Substitutions in a minibinder against archaeal ribosomal protein eL30

A phenylalanine, next to a proline in a surface loop, is the most distinctive residue of the site examined here on the archaeal large ribosomal subunit protein eL30. Nearby lie a pair of tyrosines on a strand and a helix bearing lysines and a glutamine. All structures and binding effects described below were computed by structure prediction, and none was measured in the laboratory.

Target sequence: MNREDIRKELKKILNTGKVYYGVKQARKAIDRGEAKLIIVADNCPEKEEVQNWNIPKIMFDGDGIELGALCGKPFNVSVLTIVDEGEGRLLRMVK

Starting binder, 83 residues: SLSPEEYFLASLAEARREFREAKENPEERDQKLDMVSLILKAMADVIREEPTPEMVRLAREVIAEMVEPEVAEALRVLREAIA

Here is the predicted structure of the unmutated complex.
């Protein structure tokens, strides 16, 4: 999967869709059945827990500070939860 | 790339915006206050690494402004960072 394509589609999701930030919100979204796709930073401390979630996942090629910066956020983002892709087409890229 | 103080100020502006919007948008309150908590903890990290008097003064203002149960842990973390 092309790194540039993932970032491009993710920006579309951020602009036109709905996401939640952090592991706590991801757990809640999964419990509510809202989570469509999970983006995981390469240094996520909760990787073992995240791997056990039954939700499609993309491993982001970068750490949580880089993922946060991509989202326009001033904080570390170890997990980003996609609730609505909007105009983004990232879920199709998961195999 | 932002300096630590610029990063702190940008974070503060976003925390204030999210806090205000949490009051205005009940359906998104939980998500927005959780985001405020994440931002406050990030601000505490900046202070622990490179404190300035302005950062400490602004942190005290935030601690007085954001009195909500949902952000209490983050406020405690911030209070400890400026102690």
């Amino acid at each position: 999967m092309n790194r540039e394509d993932i970032r491009k589609e993710l920006k579309k999701i951020l602009n036109t869709g709905k996401v939640y930030y952090g592991v706590k919100q991801a757990r809640k979204a999964i419990d509510r059945g809202e989570a469509k796709l999970i983006i995981v930073a390469d240094n996520c401390p909760e990787k073992e827990e995240v791997q056990n979630w039954n939700i499609p996942k993309i491993m982001f090629d970068g750490d949580g500070i880089e993922l946060g910066a991509l989202c326009g956020k001033p904080f570390n983002v170890s997990v980003l939860t996609i609730v609505d892709e909007g105009e983004g087409r990232l879920l199709r890229m998961v195999k | 790339s932002l300096s630590p103080e610029e990063y702190f100020l940008a974070s503060l502006a976003e925390a204030r915006r999210e806090f205000r919007e949490a009051k205005e948008n009940p359906e998104e309150r939980d998500q927005k206050l959780d985001m405020v908590s994440l931002i406050l903890k990030a601000m505490a990290d900046v202070i622990r690494e490179e404190p300035t008097p302005e950062m400490v003064r602004l942190a005290r203002e935030v601690i007085a402004e954001m009195v909500e149960p949902e952000v209490a842990e983050a406020l405690r973390v911030l209070r400890e960072a400026i102690a």

In the starting model, binder helix 1 lay along the target loop, with Tyr7 and Ser11 against target Pro74 and Glu14 paired with target Lys73. On binder helix 2, Met35, Leu38, Ile39 and Ala42 surrounded target Phe75, while Asp30, Gln31 and Asp34 faced the target's strand and helix. Each step altered the baseline, meaning the best design up to that point, which was initially this sequence.

Step 1. D30F was predicted to be deleterious. Asp30, on binder helix 2, had formed a hydrogen bond with target Gln25 and a salt bridge with target Lys28. Phenylalanine can make neither, and the variant could not be placed reliably on the target. A bulky hydrophobic ring was probably a poor match for this polar patch.

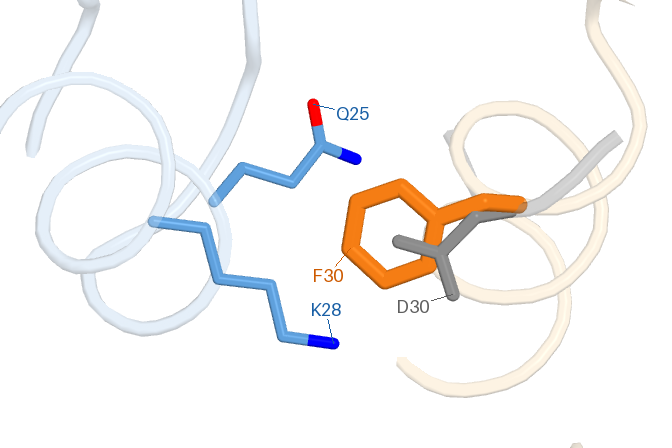
D30F is shown with target Gln25 and Lys28, with the old side chain in gray, the new one in orange and target residues in blue, as in the other close-ups. These views use one predicted model apiece and draw its polar contacts as dashes; the text follows the consensus of the predictions, so the two can differ.

Step 2. With D34L, the modelled interaction got weaker. Binder Asp34, one helical turn beyond Asp30, had paired with target Lys24 and rested against target Gln25. Leucine is similar in size but offers those residues no polar partner, which may explain why no dependable binding mode emerged.

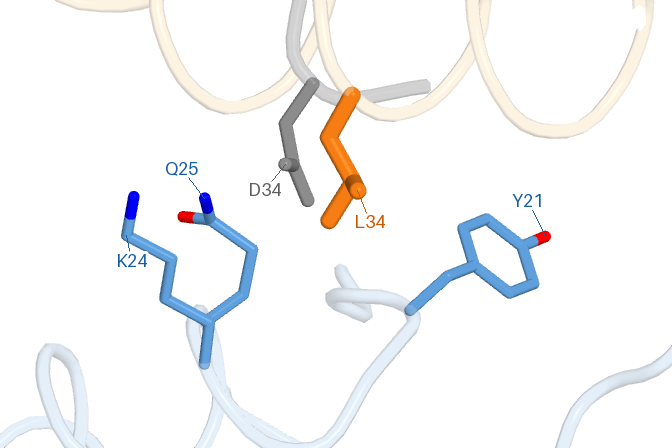
D34L is shown with target Tyr21, Lys24 and Gln25.

Step 3. I39T was predicted to be neutral, and the baseline stayed as it was. Ile39, on binder helix 2, had leaned on target Phe75, whereas the smaller, more polar threonine only grazed target Pro74 and Phe75. Elsewhere, binder Glu18 gained a salt bridge to target Lys73. Either the isoleucine contact contributed little or the new ion pair offset its loss.

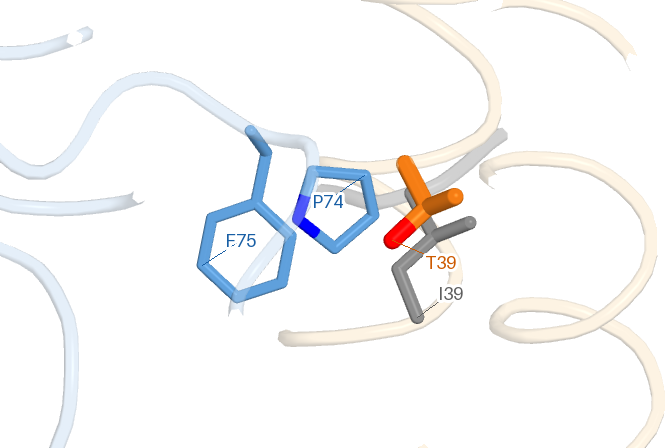
I39T is shown with target Pro74 and Phe75.

Step 4. Y7L, E14Q and Q31I together left predicted binding about the same and were not retained. Binder Leu7 still lay against target Pro74 but lacked the tyrosine's hydrogen bond to its backbone. Binder Gln14 lost the salt bridge and merely brushed target Lys73 and Pro74. Binder Ile31 kept contact with target Tyr20 without the glutamine's hydrogen bond, and binder Leu38 reached target Tyr21. The lost polar interactions appeared dispensable, at least in this combination.

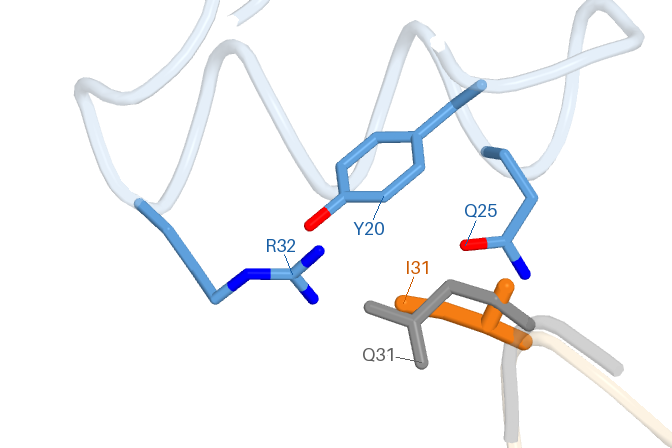
Q31I is shown with target Tyr20, Gln25 and Arg32.

Step 5. Q31L made no clear difference to the modelled interaction and was set aside. The binder's leucine touched target Tyr20 and Gln25, giving up the hydrogen bond to Tyr20. Binder Tyr7 gained contact with target Ile65 and Phe75 and a hydrogen bond to the backbone of target Asn76, while binder Ser11 and Ala42 lost their contacts with the loop. As in step 4, position 31 seemed to accept a nonpolar side chain.

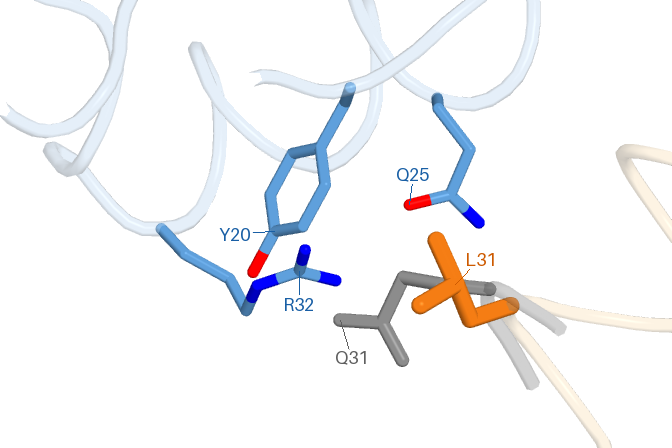
Q31L is shown with target Tyr20, Gln25 and Arg32.

Step 6. D30Q was predicted to diminish binding. Glutamine can form hydrogen bonds, but it is uncharged and longer than the binder aspartate that had linked target Gln25 and Lys28. The variant's position on the target was uncertain, suggesting that polarity alone was not enough here.

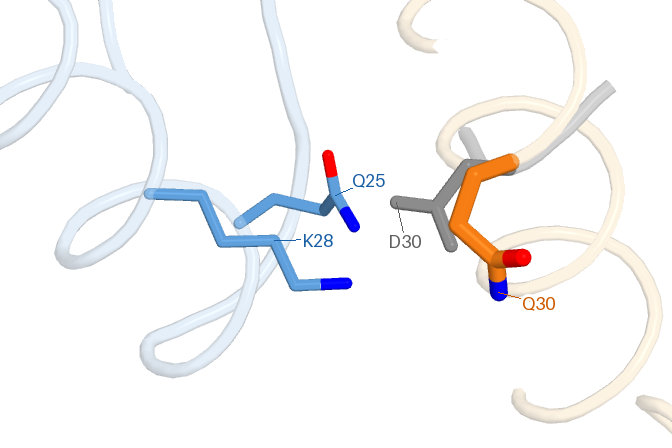
D30Q is shown with target Gln25 and Lys28.

Step 7. D30N also weakened the modelled interaction. Asparagine nearly matches aspartate in shape, but it removes the charge that faced target Lys28 and turns one hydrogen-bond acceptor into a donor. Either change could have disturbed the contacts with target Gln25 and Lys28, although the complex was too poorly defined to show which.

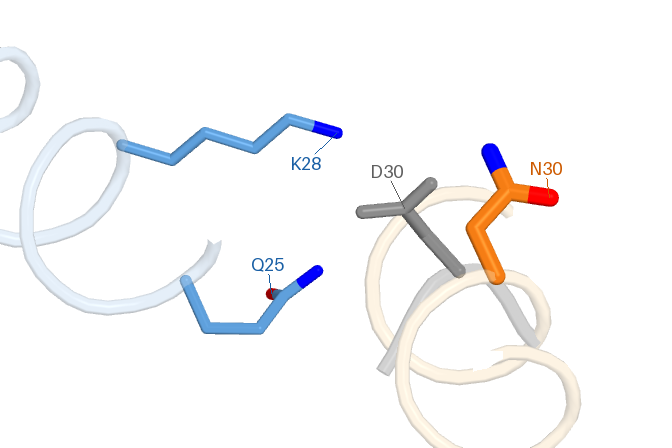
D30N is shown with target Gln25 and Lys28.

Step 8. The prediction for D34A was deleterious. Alanine removed the binder carboxylate beside target Lys24 and Gln25, and no reliable complex was obtained. Because both a small and a larger nonpolar residue had now fared worse, the loss of the charged, polar group was a likelier cause than crowding.

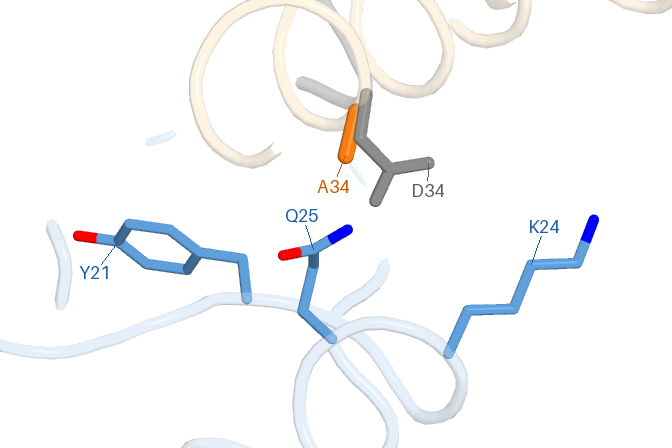
D34A is shown with target Tyr21, Lys24 and Gln25.

Step 9. L38M was predicted to boost binding, and the variant became the baseline. Both the old leucine and the new methionine on binder helix 2 lay against target Phe75, so a change of partner did not explain the gain. The flexible, unbranched methionine may have fitted the aromatic ring more closely.

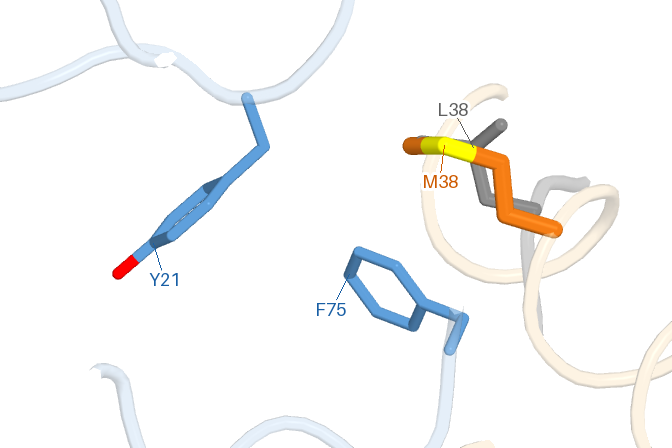
L38M is shown with target Tyr21 and Phe75.

Step 10. When M35V, M38I and A42L were combined, the modelled interaction got weaker, and the baseline was kept. All three new binder residues touched target Phe75, but Val35 no longer reached target Tyr21 and Lys73 as methionine had in the baseline. Binder Ser11 and Ile39 also lost contact with target Pro74. New salt bridges, from binder Glu18 to target Lys73 and from binder Glu28 to target Lys18, did not make up the difference. Branched side chains may have fitted less well around the ring, though no single substitution could be blamed.

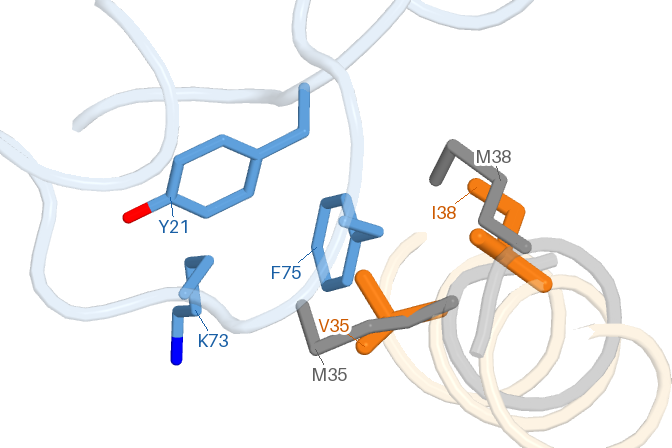
M35V and M38I are shown with target Tyr21, Lys73 and Phe75.

Step 11. The combination of Y7A, E14M and D30S was predicted to be neutral and was not carried forward. Binder Ala7 made no lasting contact with the target, and binder Met14 stayed against target Pro74 without the salt bridge to Lys73. Binder Ser30 hydrogen-bonded to both target Gln25 and Lys28. A charge at position 30 was therefore not essential in this setting, perhaps because the short hydroxyl side chain could engage both of the aspartate's partners.

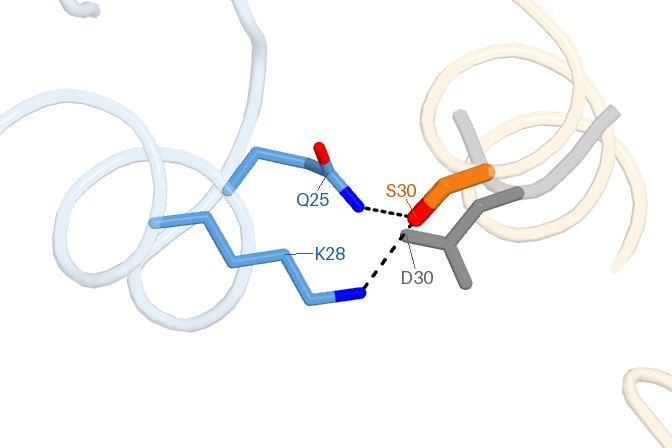
D30S is shown with target Gln25 and Lys28.

Step 12. S11F, D30T and M35V together were predicted to be strongly deleterious. They replaced the binder's small serine beside target Pro74, its aspartate facing target Gln25 and Lys28, and its methionine spanning target Tyr21, Lys73 and Phe75. With so much of the interface altered and no trustworthy placement to inspect, the individual effects could not be separated.

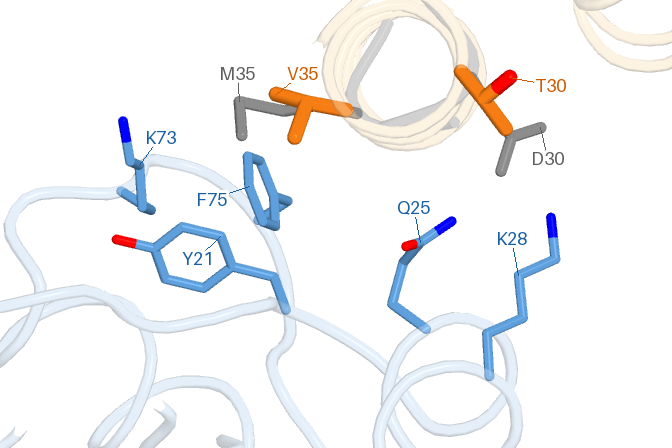
M35V and D30T are shown with target Tyr21, Gln25, Lys28, Lys73 and Phe75.

Step 13. Q31A, M35Q and E49R were jointly predicted to be beneficial, and all three entered the baseline. Binder Ala31 kept contact with target Tyr20 but not Gln25. Binder Gln35 stayed against target Tyr21 and hydrogen-bonded to target Lys73, although both it and binder Ala42 lost touch with target Phe75. Binder position 49 had no persistent target contact before or after. The new hydrogen bond was a plausible contributor, but no substitution was tested alone.

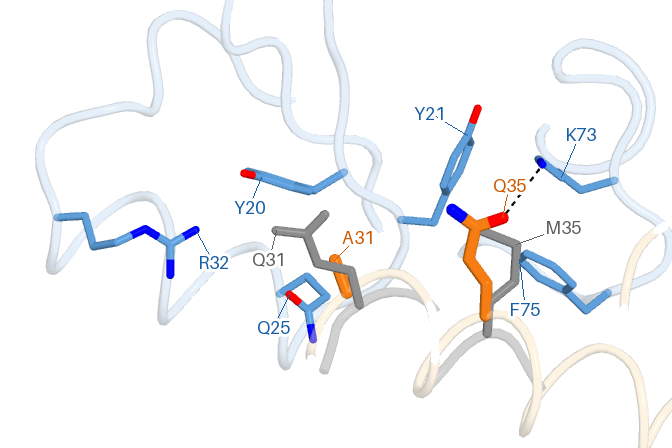
M35Q and Q31A are shown with target Tyr20, Tyr21, Gln25, Arg32, Lys73 and Phe75.

Step 14. With E28Q, Q35M and M38W, the modelled interaction got much weaker, and the binder had no well-defined position. The substitutions removed the groups that had linked binder Glu28 to target Lys18 and binder Gln35 to target Lys73, and introduced a large indole at the position facing target Phe75. Methionine had been accommodated at position 35 in earlier baselines, so crowding by tryptophan or the lost salt bridge seemed the likelier suspect.

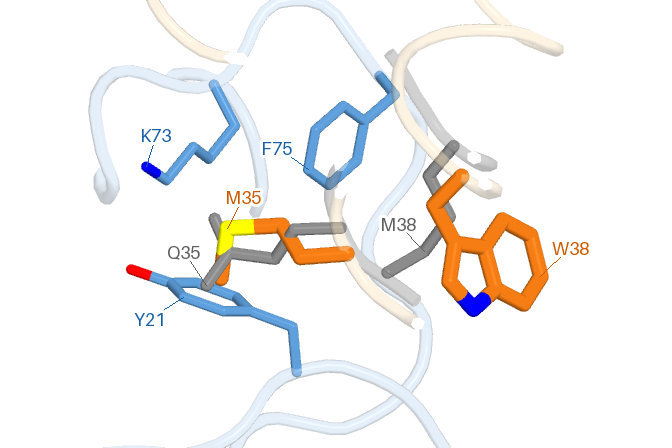
Q35M and M38W are shown with target Tyr21, Lys73 and Phe75.

Step 15. D34M was predicted to diminish binding sharply. The binder again lost its carboxylate beside target Lys24 and Gln25, and the predicted arrangement was unreliable. Even a flexible nonpolar side chain did not replace the aspartate, supporting the inference that this site called for a polar, probably acidic, group.

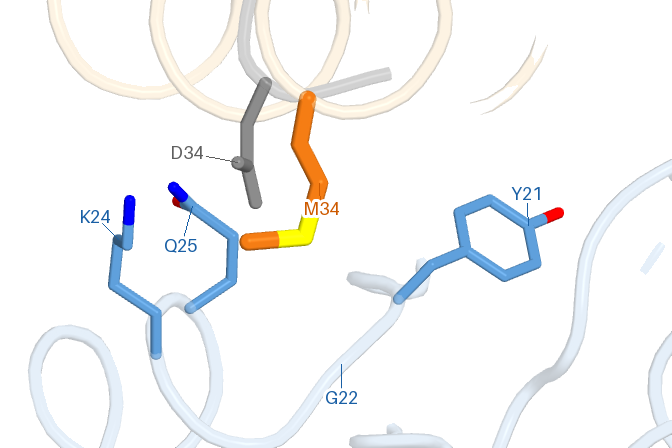
D34M is shown with target Tyr21, Gly22, Lys24 and Gln25, with the variant laid onto the earlier design's pose.

Step 16. Y7R left the modelled interaction essentially unchanged and was not adopted. Binder Tyr7 had rested on target Pro74 and hydrogen-bonded to its backbone, whereas arginine only skimmed target Ile65 and Pro74. Binder Ala10 and Glu14 gained contacts with target Pro74 and Phe75, respectively, and binder Asp34 gained a hydrogen bond to target Gln25. Meanwhile, binder Gln35 lost its hold on target Tyr21 and Lys73, and binder Ile39 left target Pro74. These gains and losses may have cancelled.

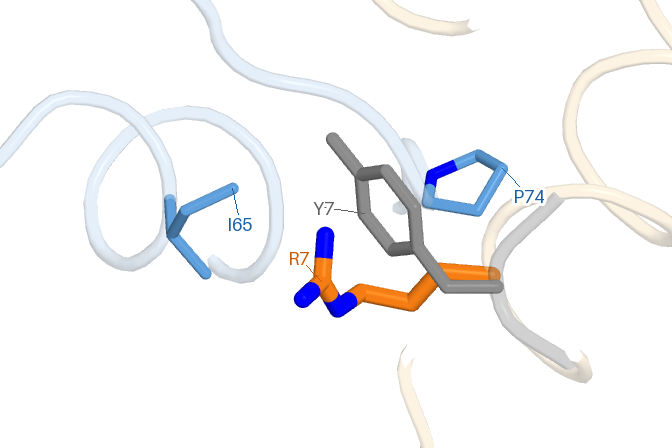
Y7R is shown with target Ile65 and Pro74, with the old binder laid onto the new pose.

Step 17. E14L, E28S and D30N had a strongly deleterious predicted effect. Each removed a binder carboxylate that had paired with a target lysine, namely Lys73, Lys18 and Lys28, in that order, and no credible complex remained. D30N had already been unfavorable alone, and the further loss of charge complementarity may have compounded it.

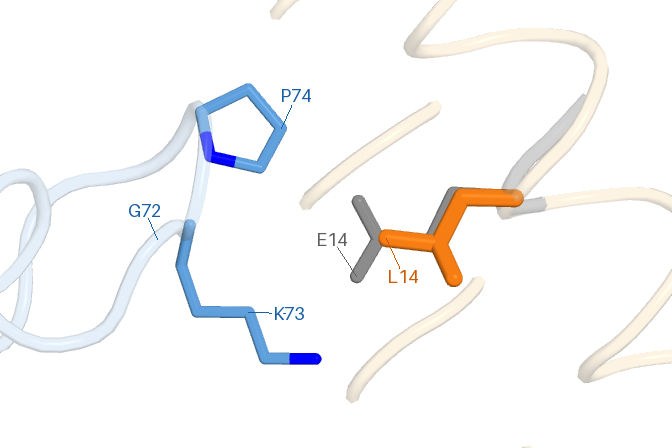
E14L is shown with target Gly72, Lys73 and Pro74, with the variant laid onto the earlier design's pose.

Step 18. Predicted binding fell steeply with Y7I, Q35I and M38V. Beta-branched residues replaced the binder side chains that had met target Pro74, Tyr21, Lys73 and Phe75, and the variant could not be docked with any certainty. Position 7 had tolerated varied replacements, so suspicion fell mainly on positions 35 and 38. As in step 10, branched side chains there may have lacked reach, and they are also less favorable in a helix.

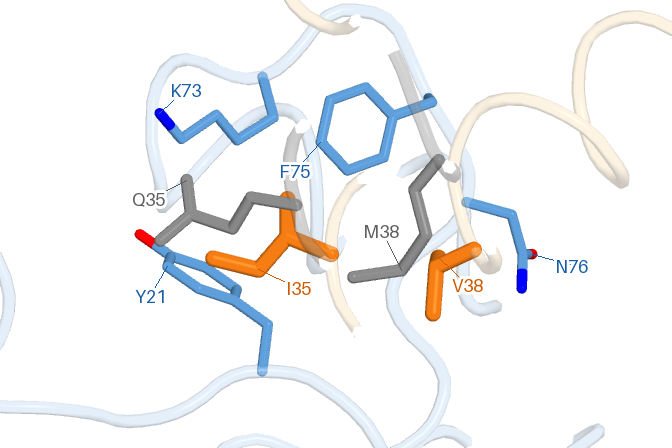
M38V and Q35I are shown with target Tyr21, Lys73, Phe75 and Asn76.

Step 19. I39A was predicted to boost binding greatly, and the variant became the baseline. Binder Ile39 had lain against target Pro74 and Phe75, whereas alanine made only glancing contact with Phe75. The new contacts appeared on binder helix 1, where Ala10 met target Pro74, and Tyr7 and Ser11 hydrogen-bonded to the backbones of target Phe75 and Pro74, respectively. Removing bulk may have let the loop settle more closely against that helix. Threonine, neutral on an earlier baseline in step 3, retains a branch and may not have freed enough room.

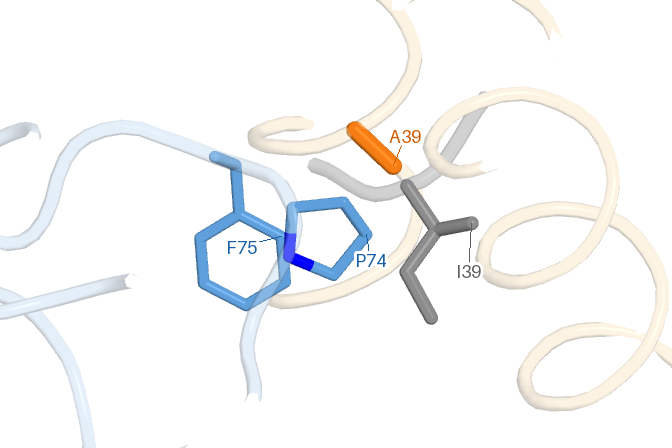
I39A is shown with target Pro74 and Phe75.

The best design overall was that of step 19, which carried Q31A, M35Q, L38M, I39A and E49R. Its interface was modelled with confidence, and its predicted binding was much stronger than that of the starting design.

Final binder: SLSPEEYFLASLAEARREFREAKENPEERDAKLDQVSMALKAMADVIRREPTPEMVRLAREVIAEMVEPEVAEALRVLREAIA

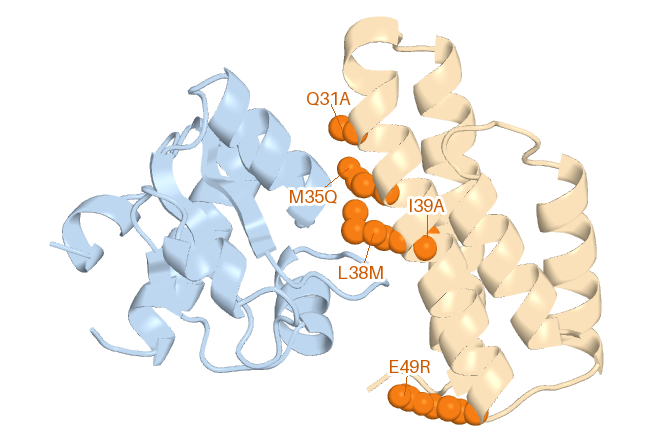
The whole final complex is shown with the target in pale blue, the binder in pale orange and the side chains that differ from the start as orange spheres.

Taken together, the predictions favored a binder that enclosed target Pro74 and Phe75 without crowding them. On binder helix 2, this meant a flexible methionine at position 38, against target Tyr21 and Phe75, and a small alanine at 39. Each was supported by a single substitution. A long, unbranched residue suited position 35, where the final glutamine touched both rings and hydrogen-bonded to target Lys73. On binder helix 1, Tyr7 and Ser11 bonded to the loop backbone, Ala10 met target Pro74, and Glu14 and Glu18 paired with target Lys73, although binder Arg17 placed a like charge nearby. Binder positions 7, 14 and 31 accepted varied side chains.

Against the target's Lys24, Gln25 and Lys28, the predictions favored aspartates at binder positions 30 and 34, with serine tolerated at 30 in one combination. They disfavored nonpolar residues at 34 and phenylalanine or amides at 30. With less certainty, since these changes came only in groups, they also disfavored beta-branched residues at 35 and 38, tryptophan at 38, and the removal of several acidic residues facing the target's lysines.